# Shaping an antibody against a Rotaria DRBM domain-containing protein

The target, from a DRBM domain-containing protein of Rotaria: MQQASPIKVINDLARRNKIFVEYRLEKESGPAHAKIYTVRLYVGDKDYVGTERSIKLAQRAAAQLALDDHRNLLITNNYDQDISQTNGKIYS

The starting binder, an antibody Fv with a heavy and a light chain: VH: QVQLVQSGAEVKKPGASVKVSCETSGYDFTKDVISWVRQAPGHGLEWMGWIVVYGGRTNYAQKLQGRVTMTTDTSTSTAYMELRSLRSDDTAVYYCARVDRVDRVLAYWGQGTLVTVSS VL: DIQMTQSPSSVSASVGDRVTITCRASQGIDDYLAWFQHKPGKAPKLLIYAADNLQSGVPSRFSGSGSGTDFTLTISSLQPEDFATYYCQQYFLTPYTFGQGTRLEIK

Structure prediction before any mutation:
Amino acid sequence: MQQASPIKVINDLARRNKIFVEYRLEKESGPAHAKIYTVRLYVGDKDYVGTERSIKLAQRAAAQLALDDHRNLLITNNYDQDISQTNGKIYS
Amino acid sequence: QVQLVQSGAEVKKPGASVKVSCETSGYDFTKDVISWVRQAPGHGLEWMGWIVVYGGRTNYAQKLQGRVTMTTDTSTSTAYMELRSLRSDDTAVYYCARVDRVDRVLAYWGQGTLVTVSS
Amino acid sequence: DIQMTQSPSSVSASVGDRVTITCRASQGIDDYLAWFQHKPGKAPKLLIYAADNLQSGVPSRFSGSGSGTDFTLTISSLQPEDFATYYCQQYFLTPYTFGQGTRLEIK
């Protein structure tokens, strides 16, 4: 079985539902040898925050939160989506 | 066909403001994201930020935070970028670009607007 | 910010040559890498996205490769219209950042 990155899963889910996704590096803090990074993920109007020791880990953490919340994320943003051909299985 | 047409060249004094327009056509502007990119003479491309038309959410490059405002007018399908407190190193060609909503790439660009800041 | 470093800064080549330009990201960006061609007086033109996907309308002599931190743009047989400055750009997260550019000149 393929290991799916939360980043890839969220990006694919948003793409299929035509929801714009943005990862924003919001903050870098701490000394040079122990930097902490905060990444904010917007999925449409919803946002999720990850804070980790690398940019990619912070992105992954934010994406995991969005994935855990994916039902609410799609409901909140569906008014922008053209789903005329959906058969009720748009949520993964 | 997607088109982005920008306002004409501007000459400004240090301390002034400039507002560049980007009129769009050929797609649904209300579902769009418009990015701004500039290039100073002898330098490379610099991402300035973007605006998500629906809802008006902006994202500005940190070095420009506090000096830049990006807005839209959906009735004319036009995006605007205003840069305040101009300095000589703000002299550049300013581009608007449409962010592909699916792939997030800068696929379509305006023709560019030269802004010259000189005393 | 994720820094993008291109090599070389400039290259002098003849029509028909194979040209290779490299781009290195300061942190992993998976395949969220685009290549642009920029000529004076014109808007930048998207050539490659997702590291190796050719944009519609771009000649097949352009190709991209790489993932993670190291990326390459190749022009297999240089044409007169290919003399320009080339930029890589990461779109993994904002702020989006560009490489410093590679100027491709006629020898």
């Amino acid at each position: 079985m393929q290991q799916a990155s939360p980043i890839k899963v969220i990006n694919d889910l948003a793409r299929r539902n035509k929801i714009f996704v943005e990862y924003r590096l919001e903050k870098e803090s701490g000394p040079a040898h122990a930097k902490i990074y905060t990444v904010r993920l917007y999925v449409g109007d919803k946002d999720y925050v990850g804070t980790e020791r690398s940019i990619k880990l912070a992105q992954r953490a934010a994406a995991q939160l969005a994935l855990d919340d994916h039902r609410n994320l799609l409901i909140t943003n569906n008014y922008d989506q053209d789903i005329s051909q959906t058969n009720g299985k748009i949520y993964s | 066909q997607v088109q982005l047409v920008q306002s004409g060249a501007e000459v400004k004094k240090p301390g002034a403001s400039v507002k560049v327009s980007c009129e769009t056509s050929g797609y649904d502007f209300t579902k769009d994201v418009i990015s701004w990119v500039r290039q100073a003479p002898g330098h490379g491309l610099e991402w300035m930020g973007w605006i998500v038309v629906y809802g008006g959410r902006t994202n500005y490059a940190q070095k420009l935070q506090g000096r830049v405002t990006m807005t839209t007018d959906t009735s004319t399908s036009t995006a605007y970028m205003e840069l305040r407190s101009l300095r000589s190193d703000d002299t550049a060609v300013y581009y608007c670009a449409r962010v592909d909503r699916v792939d997030r790439v800068l696929a379509y660009w305006g023709q560019g607007t030269l802004v010259t800041v000189s005393s | 910010d994720i820094q993008m470093t291109q090599s070389p800064s400039s290259v002098s080549a003849s029509v028909g040559d194979r040209v290779t330009i490299t781009c290195r990201a300061s942190q992993g960006i998976d395949d969220y890498l685009a290549w642009f061609q920029h000529k004076p007086g014109k808007a930048p033109k998207l050539l490659i996205y997702a590291a190796d996907n050719l944009q519609s309308g771009v000649p097949s002599r352009f190709s991209g490769s790489g993932s993670g931190t190291d990326f390459t743009l190749t022009i297999s047989s240089l044409q007169p219209e290919d003399f320009a400055t080339y930029y890589c750009q990461q779109y993994f997260l904002t702020p989006y950042t560009f490489g410093q550019g590679t100027r491709l000149e006629i020898k």

The site centres on a target strand running from Val21 to Leu25, with Phe20 in the loop just before it. Nearby helices supply Asn11, Arg15, Ile55, Lys56 and Gln59. At the start, the heavy chain gathers around Phe20, Glu22 and Arg24, while the light chain pairs with the strand's backbone and reaches onto the helices.

All structures and effects on binding here are a computational model's best guesses, and none has been measured. Binder residues are marked heavy or light, and the others belong to the target. Numbering runs sequentially along each chain, without a standard antibody scheme. Each step is made on the current lead, the best design so far, and compared with it.

## The rim of the interface

Problem 1. What follows from heavy Y54L, which trades an aromatic ring in CDR-H2 for leucine?

Solution. The prediction hardly changes, and the starting design remains the current lead. Neither tyrosine nor leucine keeps a steady contact with the target, so there appears to be little to gain or lose.

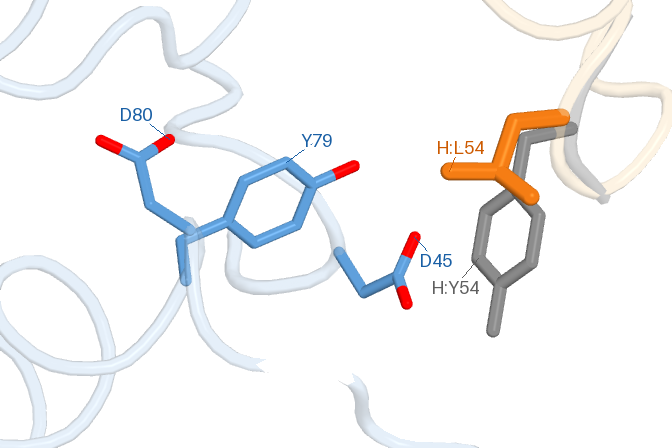
Heavy Y54L near target Asp45, Tyr79 and Asp80, with the old side chain gray, the new one orange and target residues blue. Here and below, any dashes link polar atoms that lie close in one sampled model; the text counts only contacts that most of the models share.

Problem 2. How does light D30N, an acid turned into its amide in CDR-L1, fare?

Solution. It underperforms in silico and is dropped. Light Asp30 forms a salt bridge with target Lys56, whereas asparagine offers only a hydrogen bond. Since the side chains are nearly the same shape, the negative charge is probably what counts.

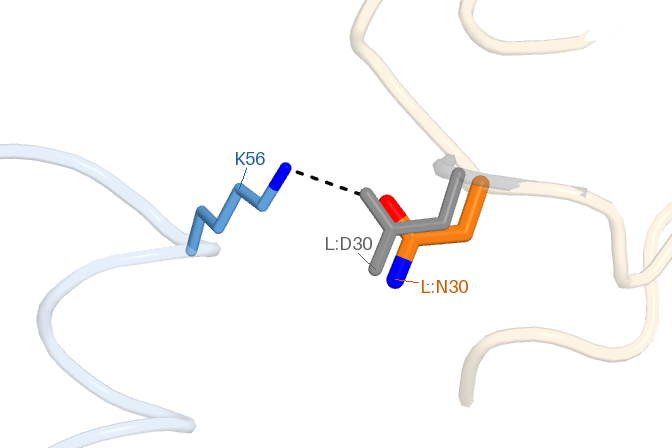
Light D30N beside target Lys56.

Problem 3. What happens when heavy D103L replaces an acid in CDR-H3 with a hydrophobic residue?

Solution. The predicted effect is neutral, and the aspartate stays. Heavy Asp103 only grazes target Arg15, and leucine finds no lasting partner. Heavy Arg101 also loses its packing against Phe20, at no evident cost. An acid merely near a positive residue may matter less than one in a salt bridge.

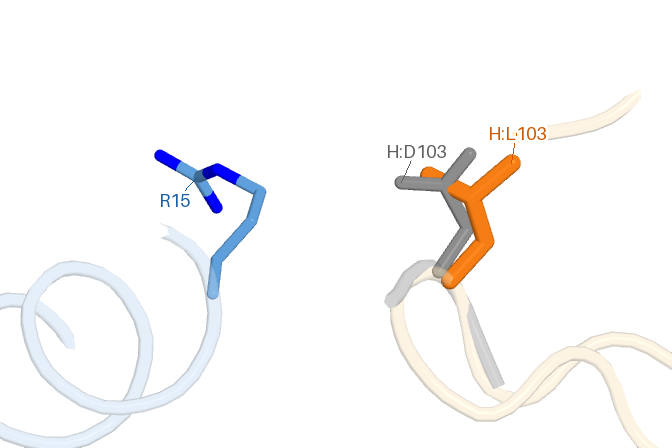
Heavy D103L near target Arg15.

## The strand around Glu22 and Arg24

Problem 4. What does heavy N59H, in CDR-H2, do to the design?

Solution. It performs about as well as the current lead in silico and is not kept. Heavy Asn59 hydrogen-bonds to target Glu22 and rests against Arg24. Histidine does both and adds a hydrogen bond to Arg24, while light Thr94 gains contact with Glu22. Extra contacts do not automatically make a better design.

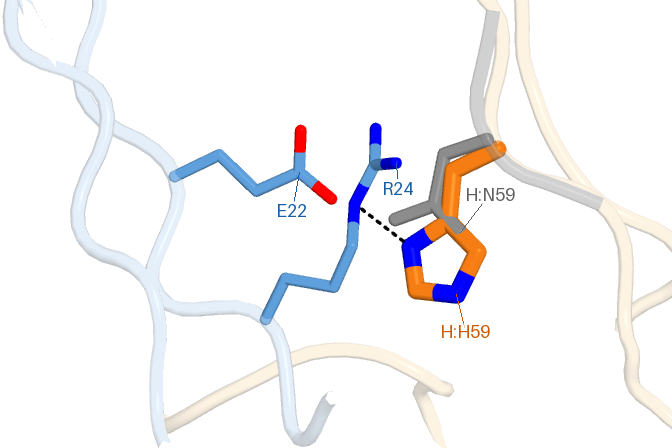
Heavy N59H with target Glu22 and Arg24.

Problem 5. What comes of pairing heavy T58F in CDR-H2 with light T94I in CDR-L3?

Solution. The modelled interface deteriorates sharply, so both threonines stay. In the current lead, the backbone of heavy Thr58 hydrogen-bonds to target Arg24. Light Thr94 pairs backbone to backbone with Tyr23 and Leu25, and its side chain also bonds to the Tyr23 backbone.

The variant cannot be placed reliably on the target. Isoleucine lacks threonine's hydroxyl, and either bulkier residue might disturb the close approach to the strand, but this step cannot separate the two.

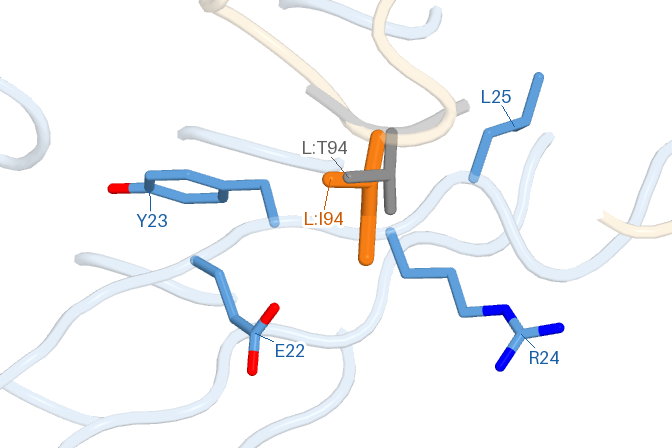
Light T94I along target Glu22, Tyr23, Arg24 and Leu25.

Problem 6. Heavy R57G removes a long CDR-H2 side chain. What is the result?

Solution. The predicted effect is strongly negative, and the replacement is discarded. Heavy Arg57 makes a salt bridge with target Glu22, lies against Tyr42 and hydrogen-bonds to the backbone of Gly44. With glycine, no trustworthy arrangement of the complex emerges. Those interactions seem to outweigh the arginine's closeness to the similarly charged Arg24, though glycine may also loosen the loop.

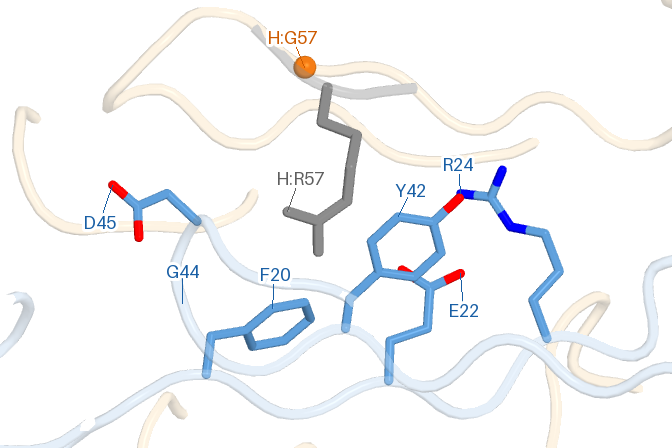
Heavy R57G among target Phe20, Glu22, Arg24, Tyr42 and Gly44.

## The patch from Arg15 to Phe20

Problem 7. Heavy R101V shortens an arginine in CDR-H3 to valine. How does the design respond?

Solution. It outperforms the current lead in silico and takes its place. Heavy Arg101 touches target Lys18 and Phe20 and hydrogen-bonds to the Lys18 backbone. Valine keeps only the Phe20 contact, and elsewhere light Phe92 gains packing against Ile55. A compact hydrophobic group plausibly suits the phenyl ring, without holding a positive charge beside a lysine.

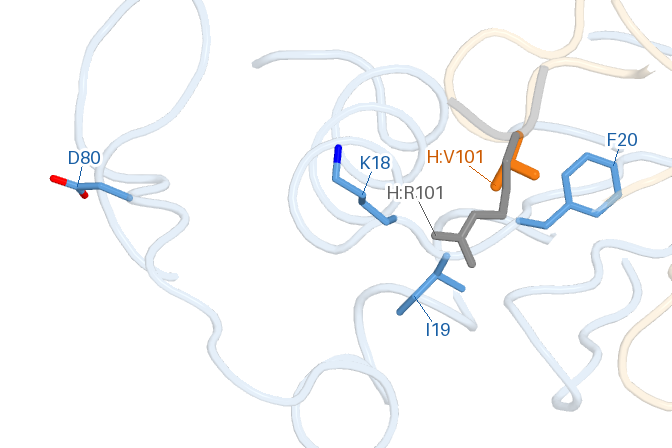
Heavy R101V with target Lys18, Ile19 and Phe20.

Problem 8. What is the effect of heavy V102S in CDR-H3 together with light Y96L in CDR-L3?

Solution. The modelled interface improves, and both replacements are carried forward. Heavy Ser102 lies against target Arg15 as the valine did, and light position 96 has no steady target partner before or after. The contacts do not explain the gain, and neither replacement can claim it alone.

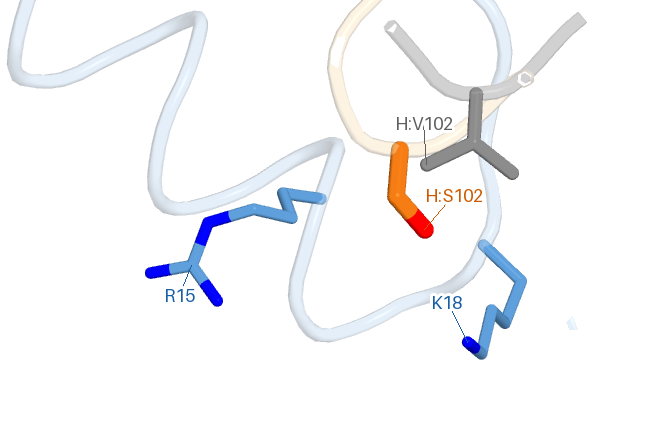
Heavy V102S near target Arg15 and Lys18.

## CDR-H2 and CDR-L1

Problem 9. Where do heavy R57Q in CDR-H2 and light G28Y in CDR-L1 take the design?

Solution. The pair underperforms badly in silico and is set aside. Heavy Gln57 still meets target Tyr42 but lacks the salt bridge to Glu22 and the bond to Gly44. Light Tyr28 packs against Lys56, which glycine only brushed. Although some contacts appear elsewhere, light Ile2 leaves Ile55, and light Gln27 loses its hydrogen bonds to Tyr37 and Ile55. Step 6 makes the missing arginine a likely cause, but the tyrosine may contribute.

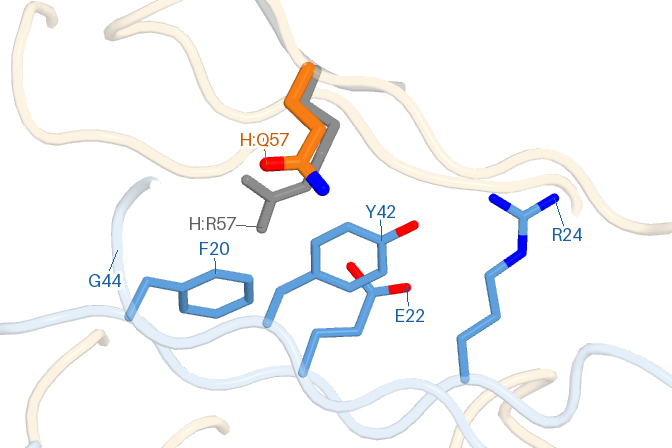
Heavy R57Q with target Glu22, Arg24, Tyr42 and Gly44.

Problem 10. How does light Y32Q, from one polar side chain to another in CDR-L1, turn out?

Solution. The predicted effect is negative, so tyrosine remains. Light Tyr32 hydrogen-bonds to target Asn11, while glutamine settles on no partner. Other contacts go too, including light Gln27 with Tyr37 and light Phe92 with Ile55. The rigid ring may both deliver its hydroxyl to Asn11 and brace neighbouring residues.

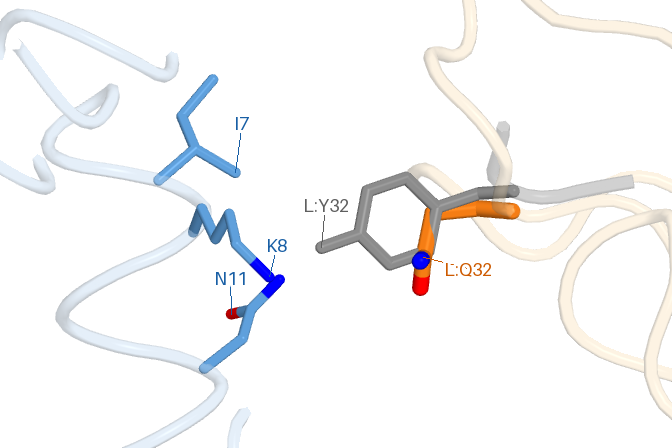
Light Y32Q near target Ile7, Lys8 and Asn11.

Problem 11. Heavy G55N adds a side chain to CDR-H2. What difference does it make?

Solution. Very little in silico, and the current lead stands. Glycine has no regular target contact here, whereas asparagine hydrogen-bonds to target Asp45, and heavy Tyr54 now engages that residue too. Polar contacts at the rim may do little more than replace bonds to water.

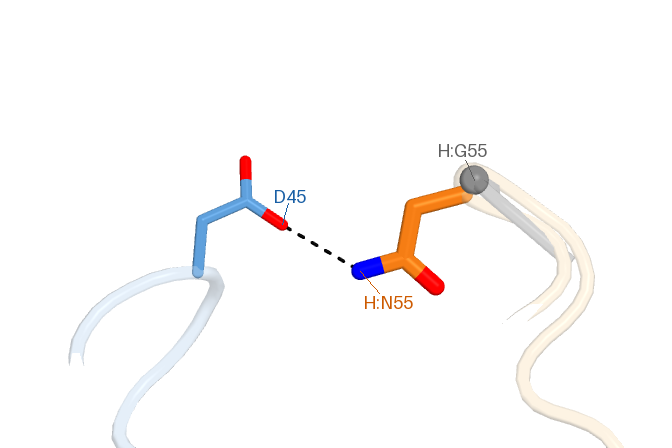
Heavy G55N beside target Asp45.

## CDR-L3 and the surrounding loops

Problem 12. What happens with light P95G, in CDR-L3?

Solution. The modelled interface deteriorates greatly, and proline is retained. Light Pro95 only skims target Leu25, and glycine makes no steady contact, so direct packing hardly explains the loss. Meanwhile light Asp1 loses its backbone bond to Glu28, and light Thr94 picks up Glu22. Proline restricts a backbone where glycine frees it, so it probably holds this loop in shape for pairing with the strand.

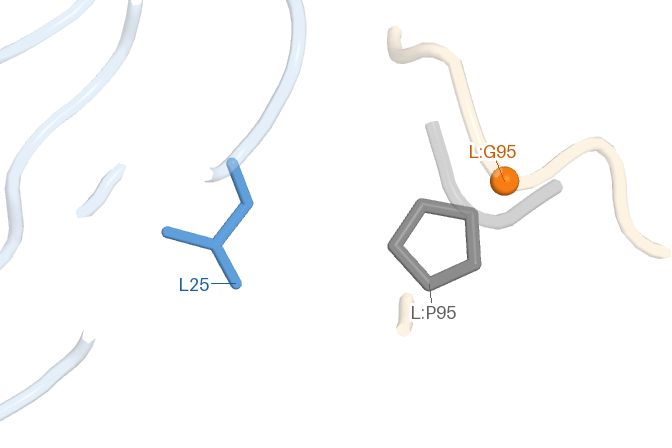
Light P95G next to target Leu25.

Problem 13. Light L93E puts an acid into CDR-L3. How does it compare with the current lead?

Solution. It underperforms by a wide margin in silico and goes no further. Light Leu93 sits among target Tyr23, Leu25, Val39 and Ile55. Glutamate gives up that hydrophobic patch for a salt bridge with Lys56, and the binder shifts on the target, losing contacts from light Asp1 and Ile2. The new charge pair apparently cannot repay the lost packing.

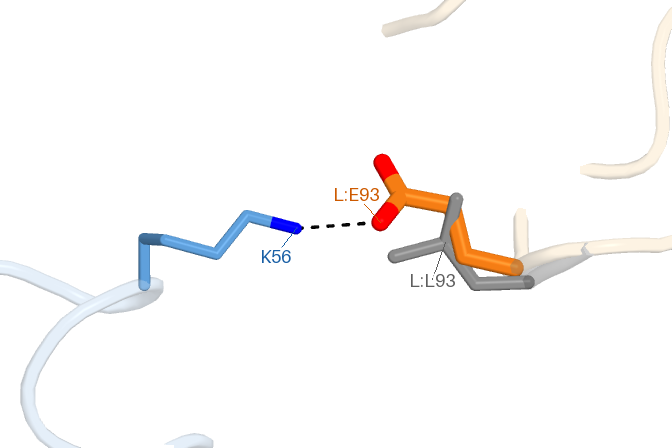
Light L93E with target Lys56, the old binder laid onto the new pose.

Problem 14. What results from combining heavy R57L in CDR-H2 with light Y32G in CDR-L1?

Solution. The predicted effect is severely negative, and neither is kept. Heavy Leu57 scarcely reaches target Arg24 and abandons Glu22, Tyr42 and Gly44. Light Gly32 loses the bond to Asn11, and heavy Arg104 comes away from Phe20. Both positions are sensitive when changed alone, so both may contribute, in unknown shares.

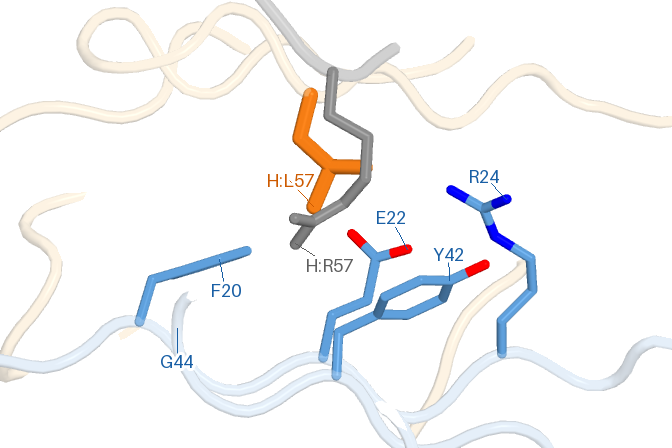
Heavy R57L among target Phe20, Glu22, Arg24, Tyr42 and Gly44.

Problem 15. Light L93V trims the CDR-L3 leucine by one carbon. What follows?

Solution. The modelled interface improves, and this variant becomes the current lead. Valine keeps the contacts with target Tyr23, Leu25 and Ile55, gives up Val39 and gains Arg24. Unlike glutamate, it preserves the hydrophobic character of the position. Its beta-branched shape also favors an extended backbone, which may help neighbouring light Thr94 lie along the strand.

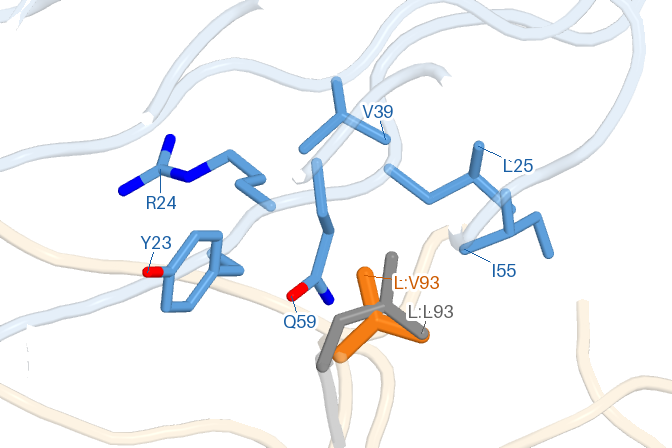
Light L93V with target Tyr23, Arg24, Leu25, Val39 and Ile55.

Problem 16. What do two added acids, heavy Y54E in CDR-H2 and heavy S102D in CDR-H3, bring?

Solution. The design stays level in silico, and the pair is not adopted. Heavy position 54 again has no steady partner. Heavy Asp102 keeps the serine's contact with target Arg15 and adds a salt bridge to Lys18. The cost of drawing charges out of water may offset that bridge, although the replacements are not tested apart.

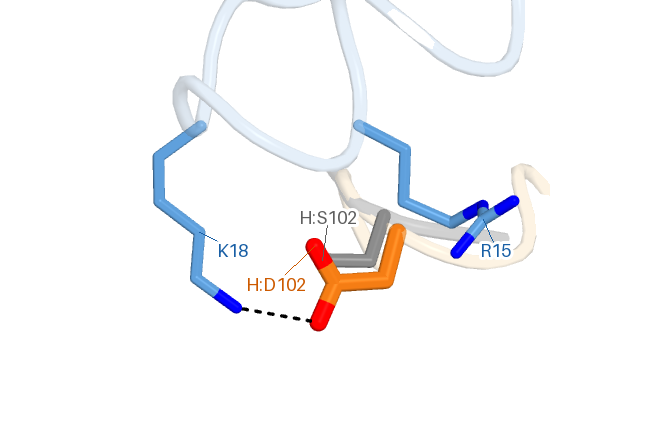
Heavy S102D with target Arg15 and Lys18.

Problem 17. How does light F92K, an aromatic residue exchanged for a basic one in CDR-L3, fare?

Solution. It underperforms heavily in silico, so phenylalanine stays. Light Phe92 packs against target Ile7, Ile55, Lys56 and Gln59, and its backbone bonds to Gln59. Lysine holds on to Gln59, even adding a hydrogen bond, but loses the rest. The ring's broad nonpolar face is probably needed, and a positive charge near Lys56 may add to the damage.

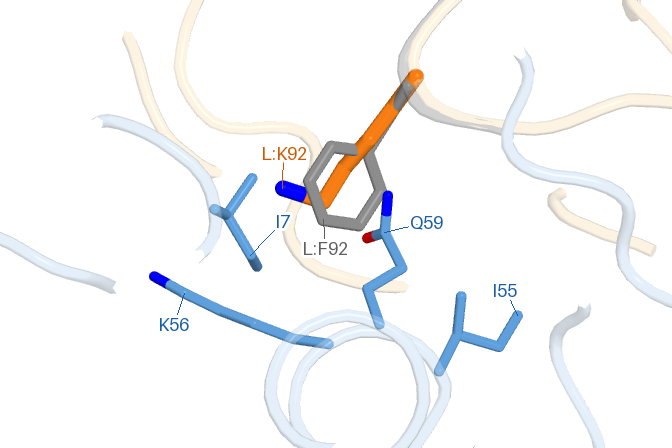
Light F92K among target Ile7, Ile55, Lys56 and Gln59.

## The whole interface

The best design overall is the one from step 15: VH: QVQLVQSGAEVKKPGASVKVSCETSGYDFTKDVISWVRQAPGHGLEWMGWIVVYGGRTNYAQKLQGRVTMTTDTSTSTAYMELRSLRSDDTAVYYCARVDVSDRVLAYWGQGTLVTVSS VL: DIQMTQSPSSVSASVGDRVTITCRASQGIDDYLAWFQHKPGKAPKLLIYAADNLQSGVPSRFSGSGSGTDFTLTISSLQPEDFATYYCQQYFVTPLTFGQGTRLEIK

It carries heavy R101V and V102S with light L93V and Y96L. It far outperforms the starting design in silico, and its interface is predicted with confidence.

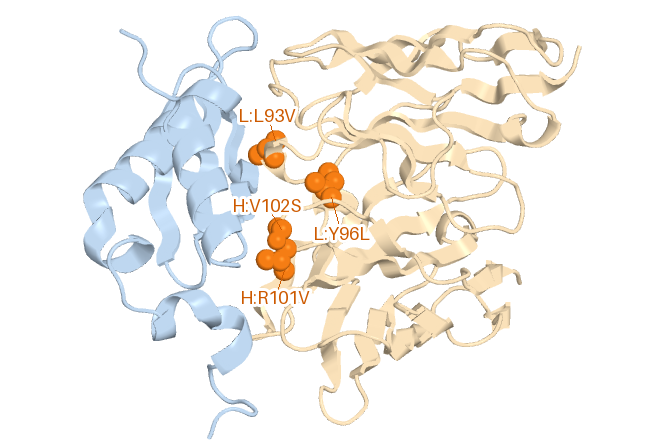
The final complex, with the target pale blue, the binder pale orange and side chains that differ from the start as orange spheres.

On the heavy chain, the predictions favor nonpolar packing around target Phe20, supplied by heavy Val33, Trp50, Val52, Val99 and Val101, with heavy Arg104 alongside. They also favor arginine at heavy 57, facing Glu22, since every variant without it falls far behind. Heavy positions 54, 55, 59 and 103 tolerate the replacements tried, but extra polar contacts bring no clear gain.

On the light chain, they favor an aromatic ring at 92, a compact hydrophobic residue at 93, and light Thr94 and Pro95 left in place along the target strand. An acid at light 30 suits Lys56, and tyrosine at light 32 suits Asn11. The changes to avoid, by these predictions, are charges at light 92 or 93, glycine at light 95, and any trade of established hydrophobic packing for an isolated polar bond.